Client: Which surface does my binder cover? The target is a HicB family protein from Thiomonas: MAEYSFEIVSRNVDLGGGWALRLLEDGEERGGGVYPLAAYQGATAKEAGKMALAEALAEAESWIDTRRGGADELRADAP

My starting design is a 75-residue minibinder: SDARREAFEEAKSRLAELLRSGGPSDRAAIIAVVDIIIDYYEEEGGENLTITSETFRSVLRTVAEANGIPFSDSQ

The two are predicted to dock like this:
């Protein structure tokens, strides 16, 4: 049975800051996303960082829940 | 500081309330966890931070246990 996990890493400010998500299956990256601060305009830099992290965590938890709980729908093993 | 401690306790209280009503995948619960994590991050001087699935689950478990909330979701 596969093990599903994630890592969320702070991004270099020169690349837009925020967070990068790595979605892992048995320790191998199978997906991910980038959550730059600019995506959360209208917020302070601190608030944008929190929003970016929250978005990354929400995606990570959704991904794991879908994989571990059995999808509500038949999904191909698409990226 | 006392203001920082009060904010930290408020974030934990928010999370406990959300866990009672919506569970750990609720967007609002995730935001509360972020507040808790970022508070620790700021205390450490803003260094680079890596958050793992275990980090997230540990925060949820700790708050749930402190408030007598069942936390048996294994994912």
């Amino acid at each position: 049975m596969a093990e599903y996990s994630f890592e969320i890493v702070s991004r270099n400010v020169d690349l837009g800051g925020g967070w990068a998500l790595r979605l892992l299956e048995d320790g191998e990256e199978r997906g991910g996303g980038v959550y730059p601060l600019a995506a959360y305009q209208g917020a302070t830099a601190k608030e944008a960082g929190k929003m970016a992290l929250a978005e990354a965590l929400a995606e990570a938890e959704s991904w794991i829940d879908t994989r571990r709980g059995g999808a509500d729908e038949l999904r191909a093993d698409a990226p | 500081s006392d203001a920082r401690r009060e904010a930290f306790e408020e974030a934990k209280s928010r999370l406990a309330e959300l866990l009672r009503s919506g569970g750990p995948s609720d967007r609002a619960a995730i935001i509360a966890v972020v507040d808790i994590i970022i508070d620790y991050y700021e205390e450490e001087g803003g260094e680079n931070l890596t958050i793992t699935s275990e980090t997230f689950r540990s925060v949820l478990r700790t708050v749930a246990e402190a408030n007598g909330i069942p936390f048996s979701d294994s994912q």

Consultant: It covers one face of a target helix and the edge of the neighbouring sheet. The binder's second helix lies against that helix, its short strand pairs with the sheet edge, and its third helix sits alongside. All structures and binding outcomes here are computed, not measured.

Client: The first candidate is I31Q. Binder I31, in the second helix, only grazes target A54. Is this a predicted improvement?

Consultant: Yes, an improvement, so it becomes the reference, the best design so far. Q31 lightly touches target K50 and A54, and binder D39 gains a salt bridge with target K46. A polar side chain may suit this rim position better than a little-used hydrophobic one.

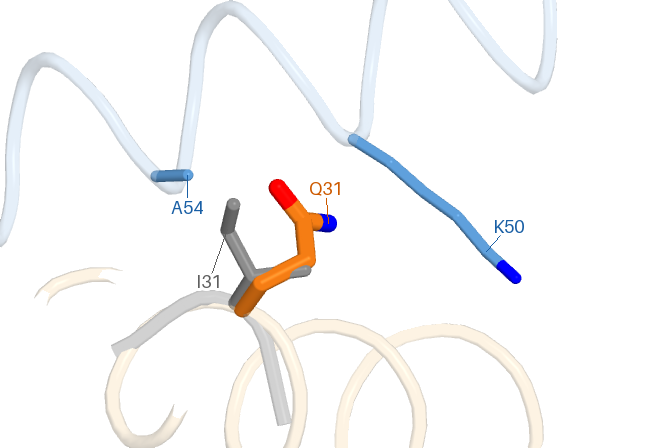
I31Q beside target K50 and A54, with the old side chain gray, the new one orange and target residues blue. Here and below, any dashes link polar atoms that lie close in one sampled model; the discussion ignores those that don't recur across predictions.

Client: Binder I30 rests on target L57 and A58. How would you characterise I30R?

Consultant: Unfavourable: predicted binding suffers, and the reference stays. R30 keeps those contacts and adds a salt bridge with target E61. That probably fails to repay the cost of putting a flexible, charged side chain on a nonpolar patch.

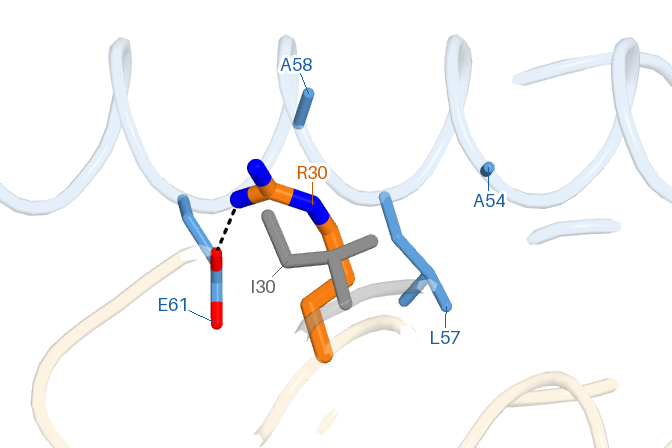
I30R with target A54, L57, A58 and E61.

Client: Binder T50, in the strand, brushes target I8 and V9, while S53, in the third helix, sits against target F6. Is T50L with S53V predicted to bind better?

Consultant: No, comparably, so neither is kept. L50 lies against target E7 and V9, and V53 still meets F6. Extra hydrophobic surface here seems to buy little.

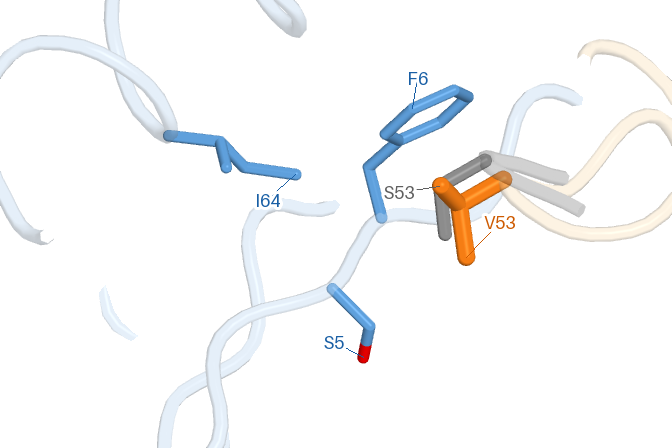
S53V with target S5, F6 and I64.

Client: Now I30F with I51L. Binder I30 covers target L57 and A58; I51 makes a backbone hydrogen bond with target I8 and nestles against W19 and L53. Any improvement?

Consultant: No, a predicted regression, and both are dropped. F30 keeps its patch and reaches target E61. L51 holds the backbone bond but loses W19 and L53. Leucine lacks the beta branching that suits strands, though the bulky phenylalanine could equally be responsible.

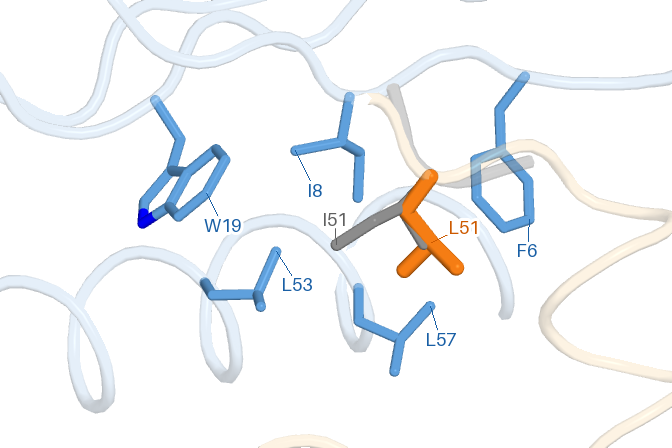
I51L with target F6, I8, W19, L53 and L57.

Client: What is the effect of I30W, I38L and T52M together? Binder I30 contacts target L57 and A58, I38 contacts K46, K50 and L53, and loop residue T52 skims F6 and E7.

Consultant: Strongly unfavourable in the prediction, so the reference stands. The binder cannot be placed reliably, leaving no contacts to read. Tryptophan may crowd the target helix, but the three substitutions cannot be separated.

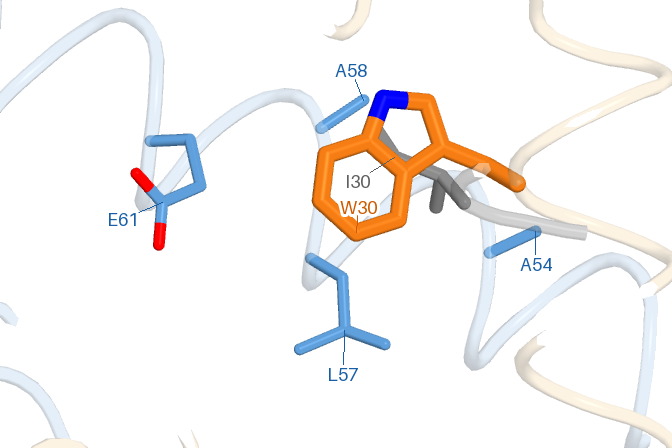
I30W with target A54, L57, A58 and E61.

Client: Take I38V with I51V. Binder I38 leans on target K46, K50 and L53, and I51 on W19 and L53. Is this the better binder?

Consultant: No, predicted comparable, and it is not adopted. V38 retains only target K50, while V51 keeps L53 and the backbone bond to I8. Both positions apparently tolerate a shorter beta-branched side chain.

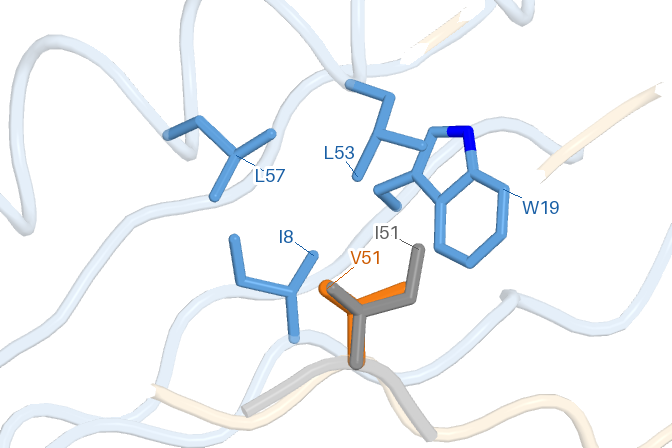
I51V with target I8, W19, L53 and L57.

Client: Binder R27 forms a salt bridge with target E55 and touches A58, I30 lies on L57 and A58, and loop residue E47 just reaches S10. Do R27W, I30S and E47Y improve things?

Consultant: No, they give a large predicted regression and are discarded. The modelled complex is too uncertain to assign contacts. Removing both a charge pair and hydrophobic cover from the target helix is a plausible cause, though no substitution is isolated.

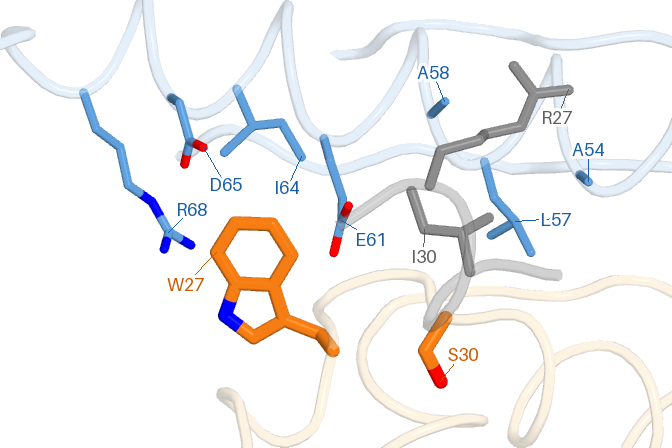
I30S and R27W with target A54, L57, A58, E61, I64, D65 and R68.

Client: How about L49V with I51V? Binder L49 and I51 pair through their backbones with target S10 and I8. Both touch W19, and I51 also touches L53.

Consultant: Neutral: predicted binding is essentially unaltered, as is the reference. The valines preserve all those contacts, and V49 adds another backbone hydrogen bond to target S10. Strand pairing probably matters more here than side-chain length.

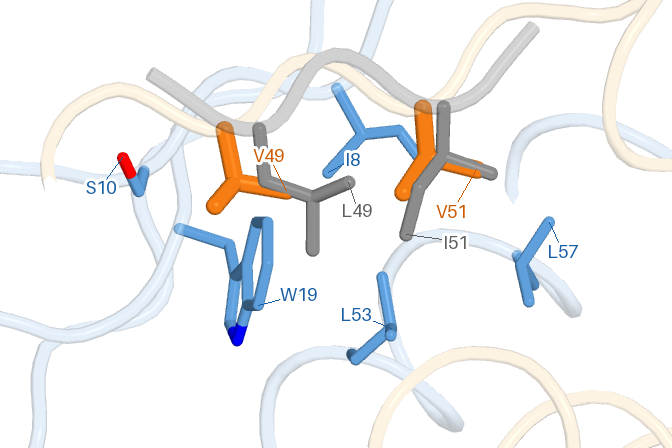
I51V and L49V with target I8, S10, W19, L53 and L57.

Client: Binder V34 faces target K50, L53 and A54, and I51 meets W19 and L53. Is V34A with I51V predicted to bind better?

Consultant: Yes, predicted better, and both enter the reference. A34 keeps target L53 and A54; V51 keeps L53 and its bond to I8. Binder Q31 now hydrogen bonds to the target K50 backbone and rests on A54, and binder I37 reaches L53, although D35 loses its salt bridge with K50. Alanine may let the helices settle closer. Earlier pairs containing I51V were neutral, which hints at V34A without isolating it.

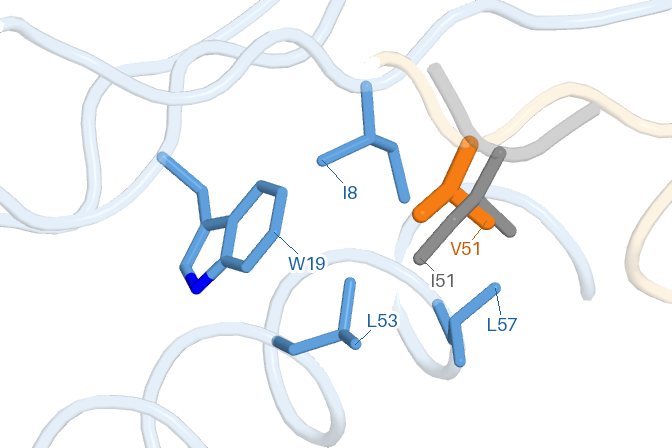
I51V with target I8, W19, L53 and L57.

Client: Next, I38Q with L60K. Binder I38 now contacts target W19, G49, K50 and L53, while L60, in the third helix, has no lasting contact. Is that an improvement?

Consultant: Yes, a predicted improvement, and both carry forward. Q38 hydrogen bonds to target W19 and stays against G49 and K50, while K60 remains off the interface. Binder Y41 gains target S10 and W19, but R27 loses its E55 salt bridge and Q31 its packing on A54. An amide plausibly suits the neighbouring tryptophan's ring NH, though L60K may contribute indirectly.

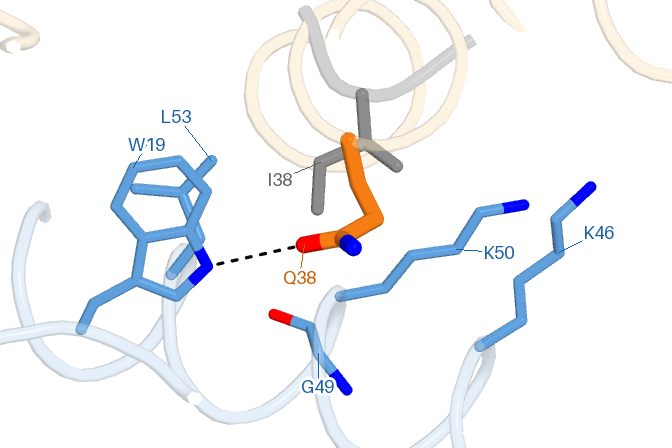
I38Q with target W19, K46, G49, K50 and L53.

Client: Characterise G46I, N48E and S53P together. In the binder's loop, G46 makes no consistent contact and N48 grazes target S10; binder S53 sits on target F6.

Consultant: Favourable: predicted binding improves, making this the reference. I46 stays clear of the target, E48 meets V9, and P53 keeps F6. Proline might steady the start of the third helix, but the contacts explain little, and the three share the credit.

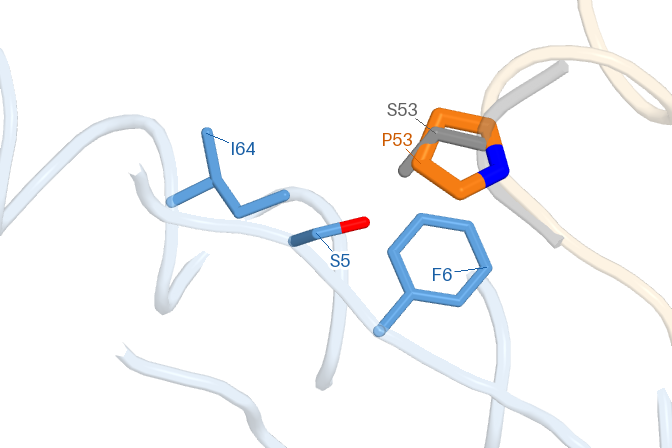
S53P with target S5, F6 and I64.

Client: Binder R4, in the first helix, has no regular partner. Q38 bonds to target W19 and touches G49 and K50, and L49 pairs with S10 and touches W19. Do R4T, Q38V and L49V make a better binder?

Consultant: No, predicted comparable, so the reference holds. T4 hydrogen bonds to target K46, V38 keeps only K50, and V49 behaves like leucine. Binder E47 gains a backbone bond to target S10, while Y41 and E48 lose their packing. Gains may offset losses, so the bond from Q38 does not look indispensable.

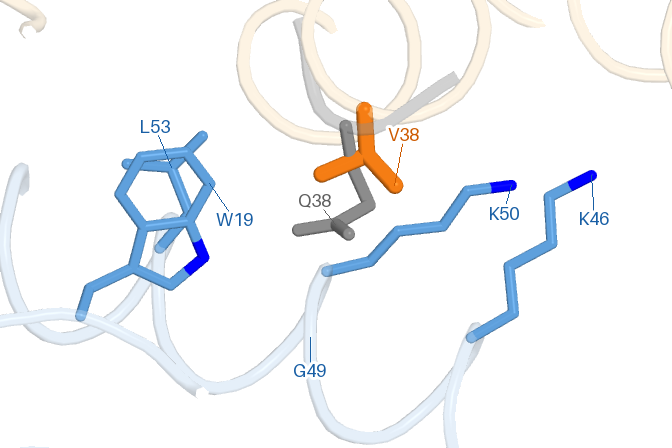
Q38V with target W19, K46, G49, K50 and L53.

Client: Consider I30R, I36V and Q38V. Binder I30 now spans target A54, L57 and A58, I36 has no stable contact, and Q38 bonds to W19. Does binding improve?

Consultant: No, it is predicted to regress, and none is kept. R30 forms a salt bridge with target E61 but leaves A54, V38 holds only K50, and V36 stays uninvolved. Binder R27, E48 and F56 lose contacts, and binder R14 approaches the like-charged target K50. Arginine at 30 is the likeliest cause, given its earlier result alone.

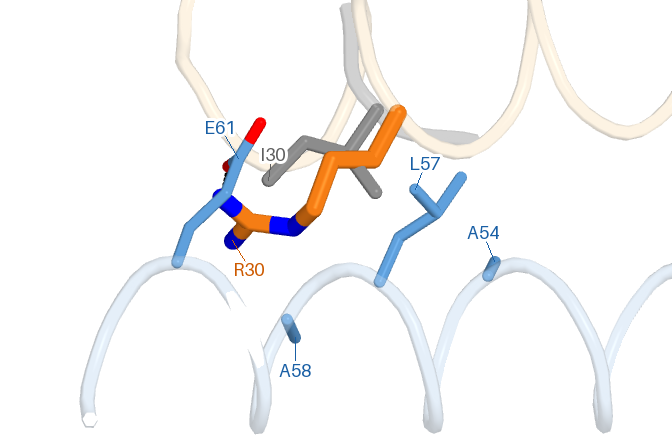
I30R with target A54, L57, A58 and E61.

Client: What does I30R do with L49V? Binder I30 covers target A54, L57 and A58, and L49 engages S10 and W19.

Consultant: Predicted binding suffers greatly, so the reference remains. R30 again trades target A54 for E61, and V49 keeps leucine's contacts. Binder E47 gains its bond to target S10, but R27 loses A54, Y41 loses S10 and E48 loses V9. Since L49V appears in neutral candidates, suspicion falls on the arginine.

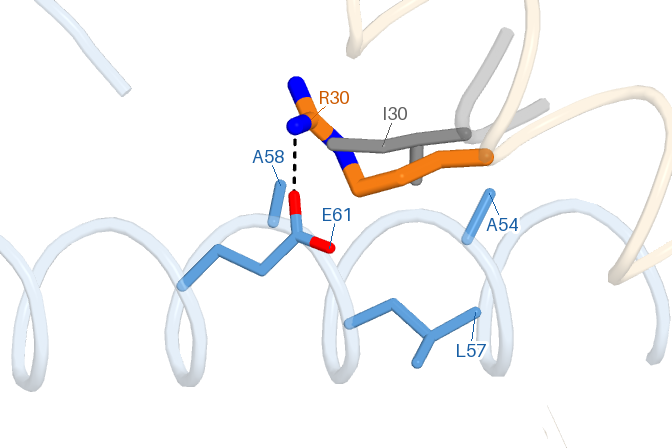
I30R with target A54, L57, A58 and E61.

Client: And I30R, I37V and L49V? Binder I30 and L49 start from those same contacts, and I37 touches target L53. Is this predicted better?

Consultant: No, far worse, and it is set aside. R30 pairs with target E61, while both valines keep their predecessors' contacts. Binder Q38 gains hydrogen bonds to the target backbone at K46 and K50, and E47 bonds to S10, but R27 and Y41 lose their packing. Added polar bonds seemingly cannot make up for that disruption.

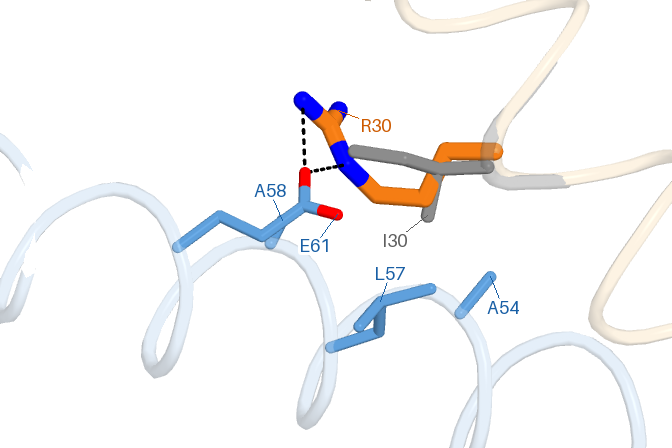
I30R with target A54, L57, A58 and E61.

Client: Is I30R alone an improvement on this reference, where binder I30 lies across target A54, L57 and A58?

Consultant: No, a large predicted regression, so isoleucine stays. R30 keeps target L57 and A58 and bridges to E61, but both it and binder R27 lose A54. This substitution alone could therefore account for the preceding setbacks, probably because the patch prefers compact nonpolar cover.

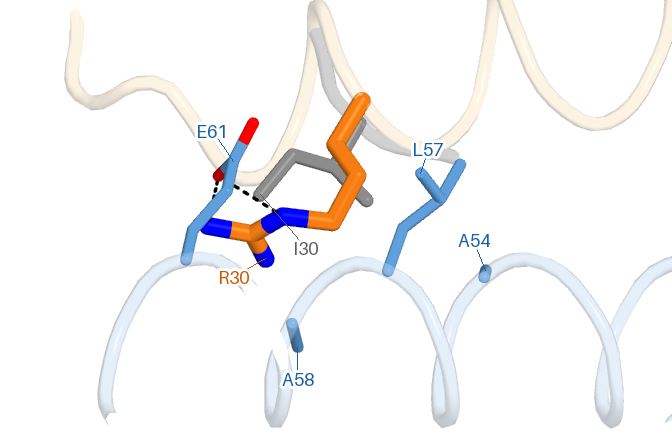
I30R with target A54, L57, A58 and E61.

Client: Which design is best overall?

Consultant: The one carrying I31Q, V34A, I38Q, G46I, N48E, I51V, S53P and L60K. It has a confidently modelled interface and is predicted to bind far better than the start: SDARREAFEEAKSRLAELLRSGGPSDRAAIQAVADIIQDYYEEEGIEELTVTPETFRSVKRTVAEANGIPFSDSQ

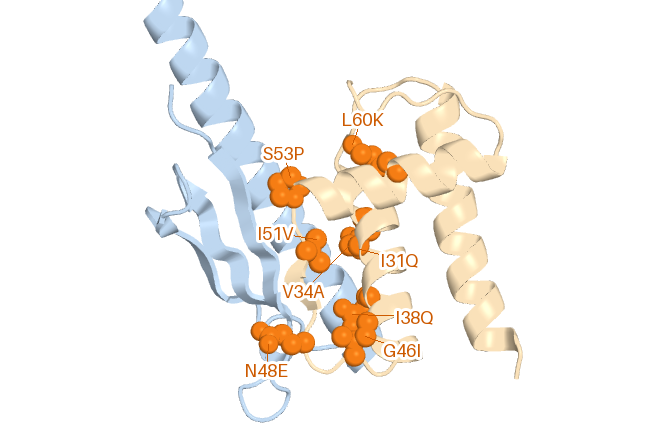
The whole final complex, with the target pale blue, the binder pale orange and side chains that differ from the start as orange spheres.

Client: So what does this target want from a binder?

Consultant: Along the target helix, the predictions favor compact nonpolar side chains: isoleucine at binder position 30 over target A54, L57 and A58, with alanine at 34 and isoleucine at 37 against L53. Polar residues border them, with binder Q31 bonding to the target K50 backbone, Q38 to W19, and D39 pairing with K46 and K50.

At the sheet edge, they favor backbone pairing from binder 49 and 51 to target S10 and I8. Leucine or valine serves at 49 and valine or isoleucine at 51, joining binder Y41 around target W19. Binder P53 and F56 cover target F6 and E61.

Above all, they argue against arginine at binder 30, despite its salt bridge. Aromatics or serine there, and leucine at 51, also look risky, though they appear only alongside other substitutions.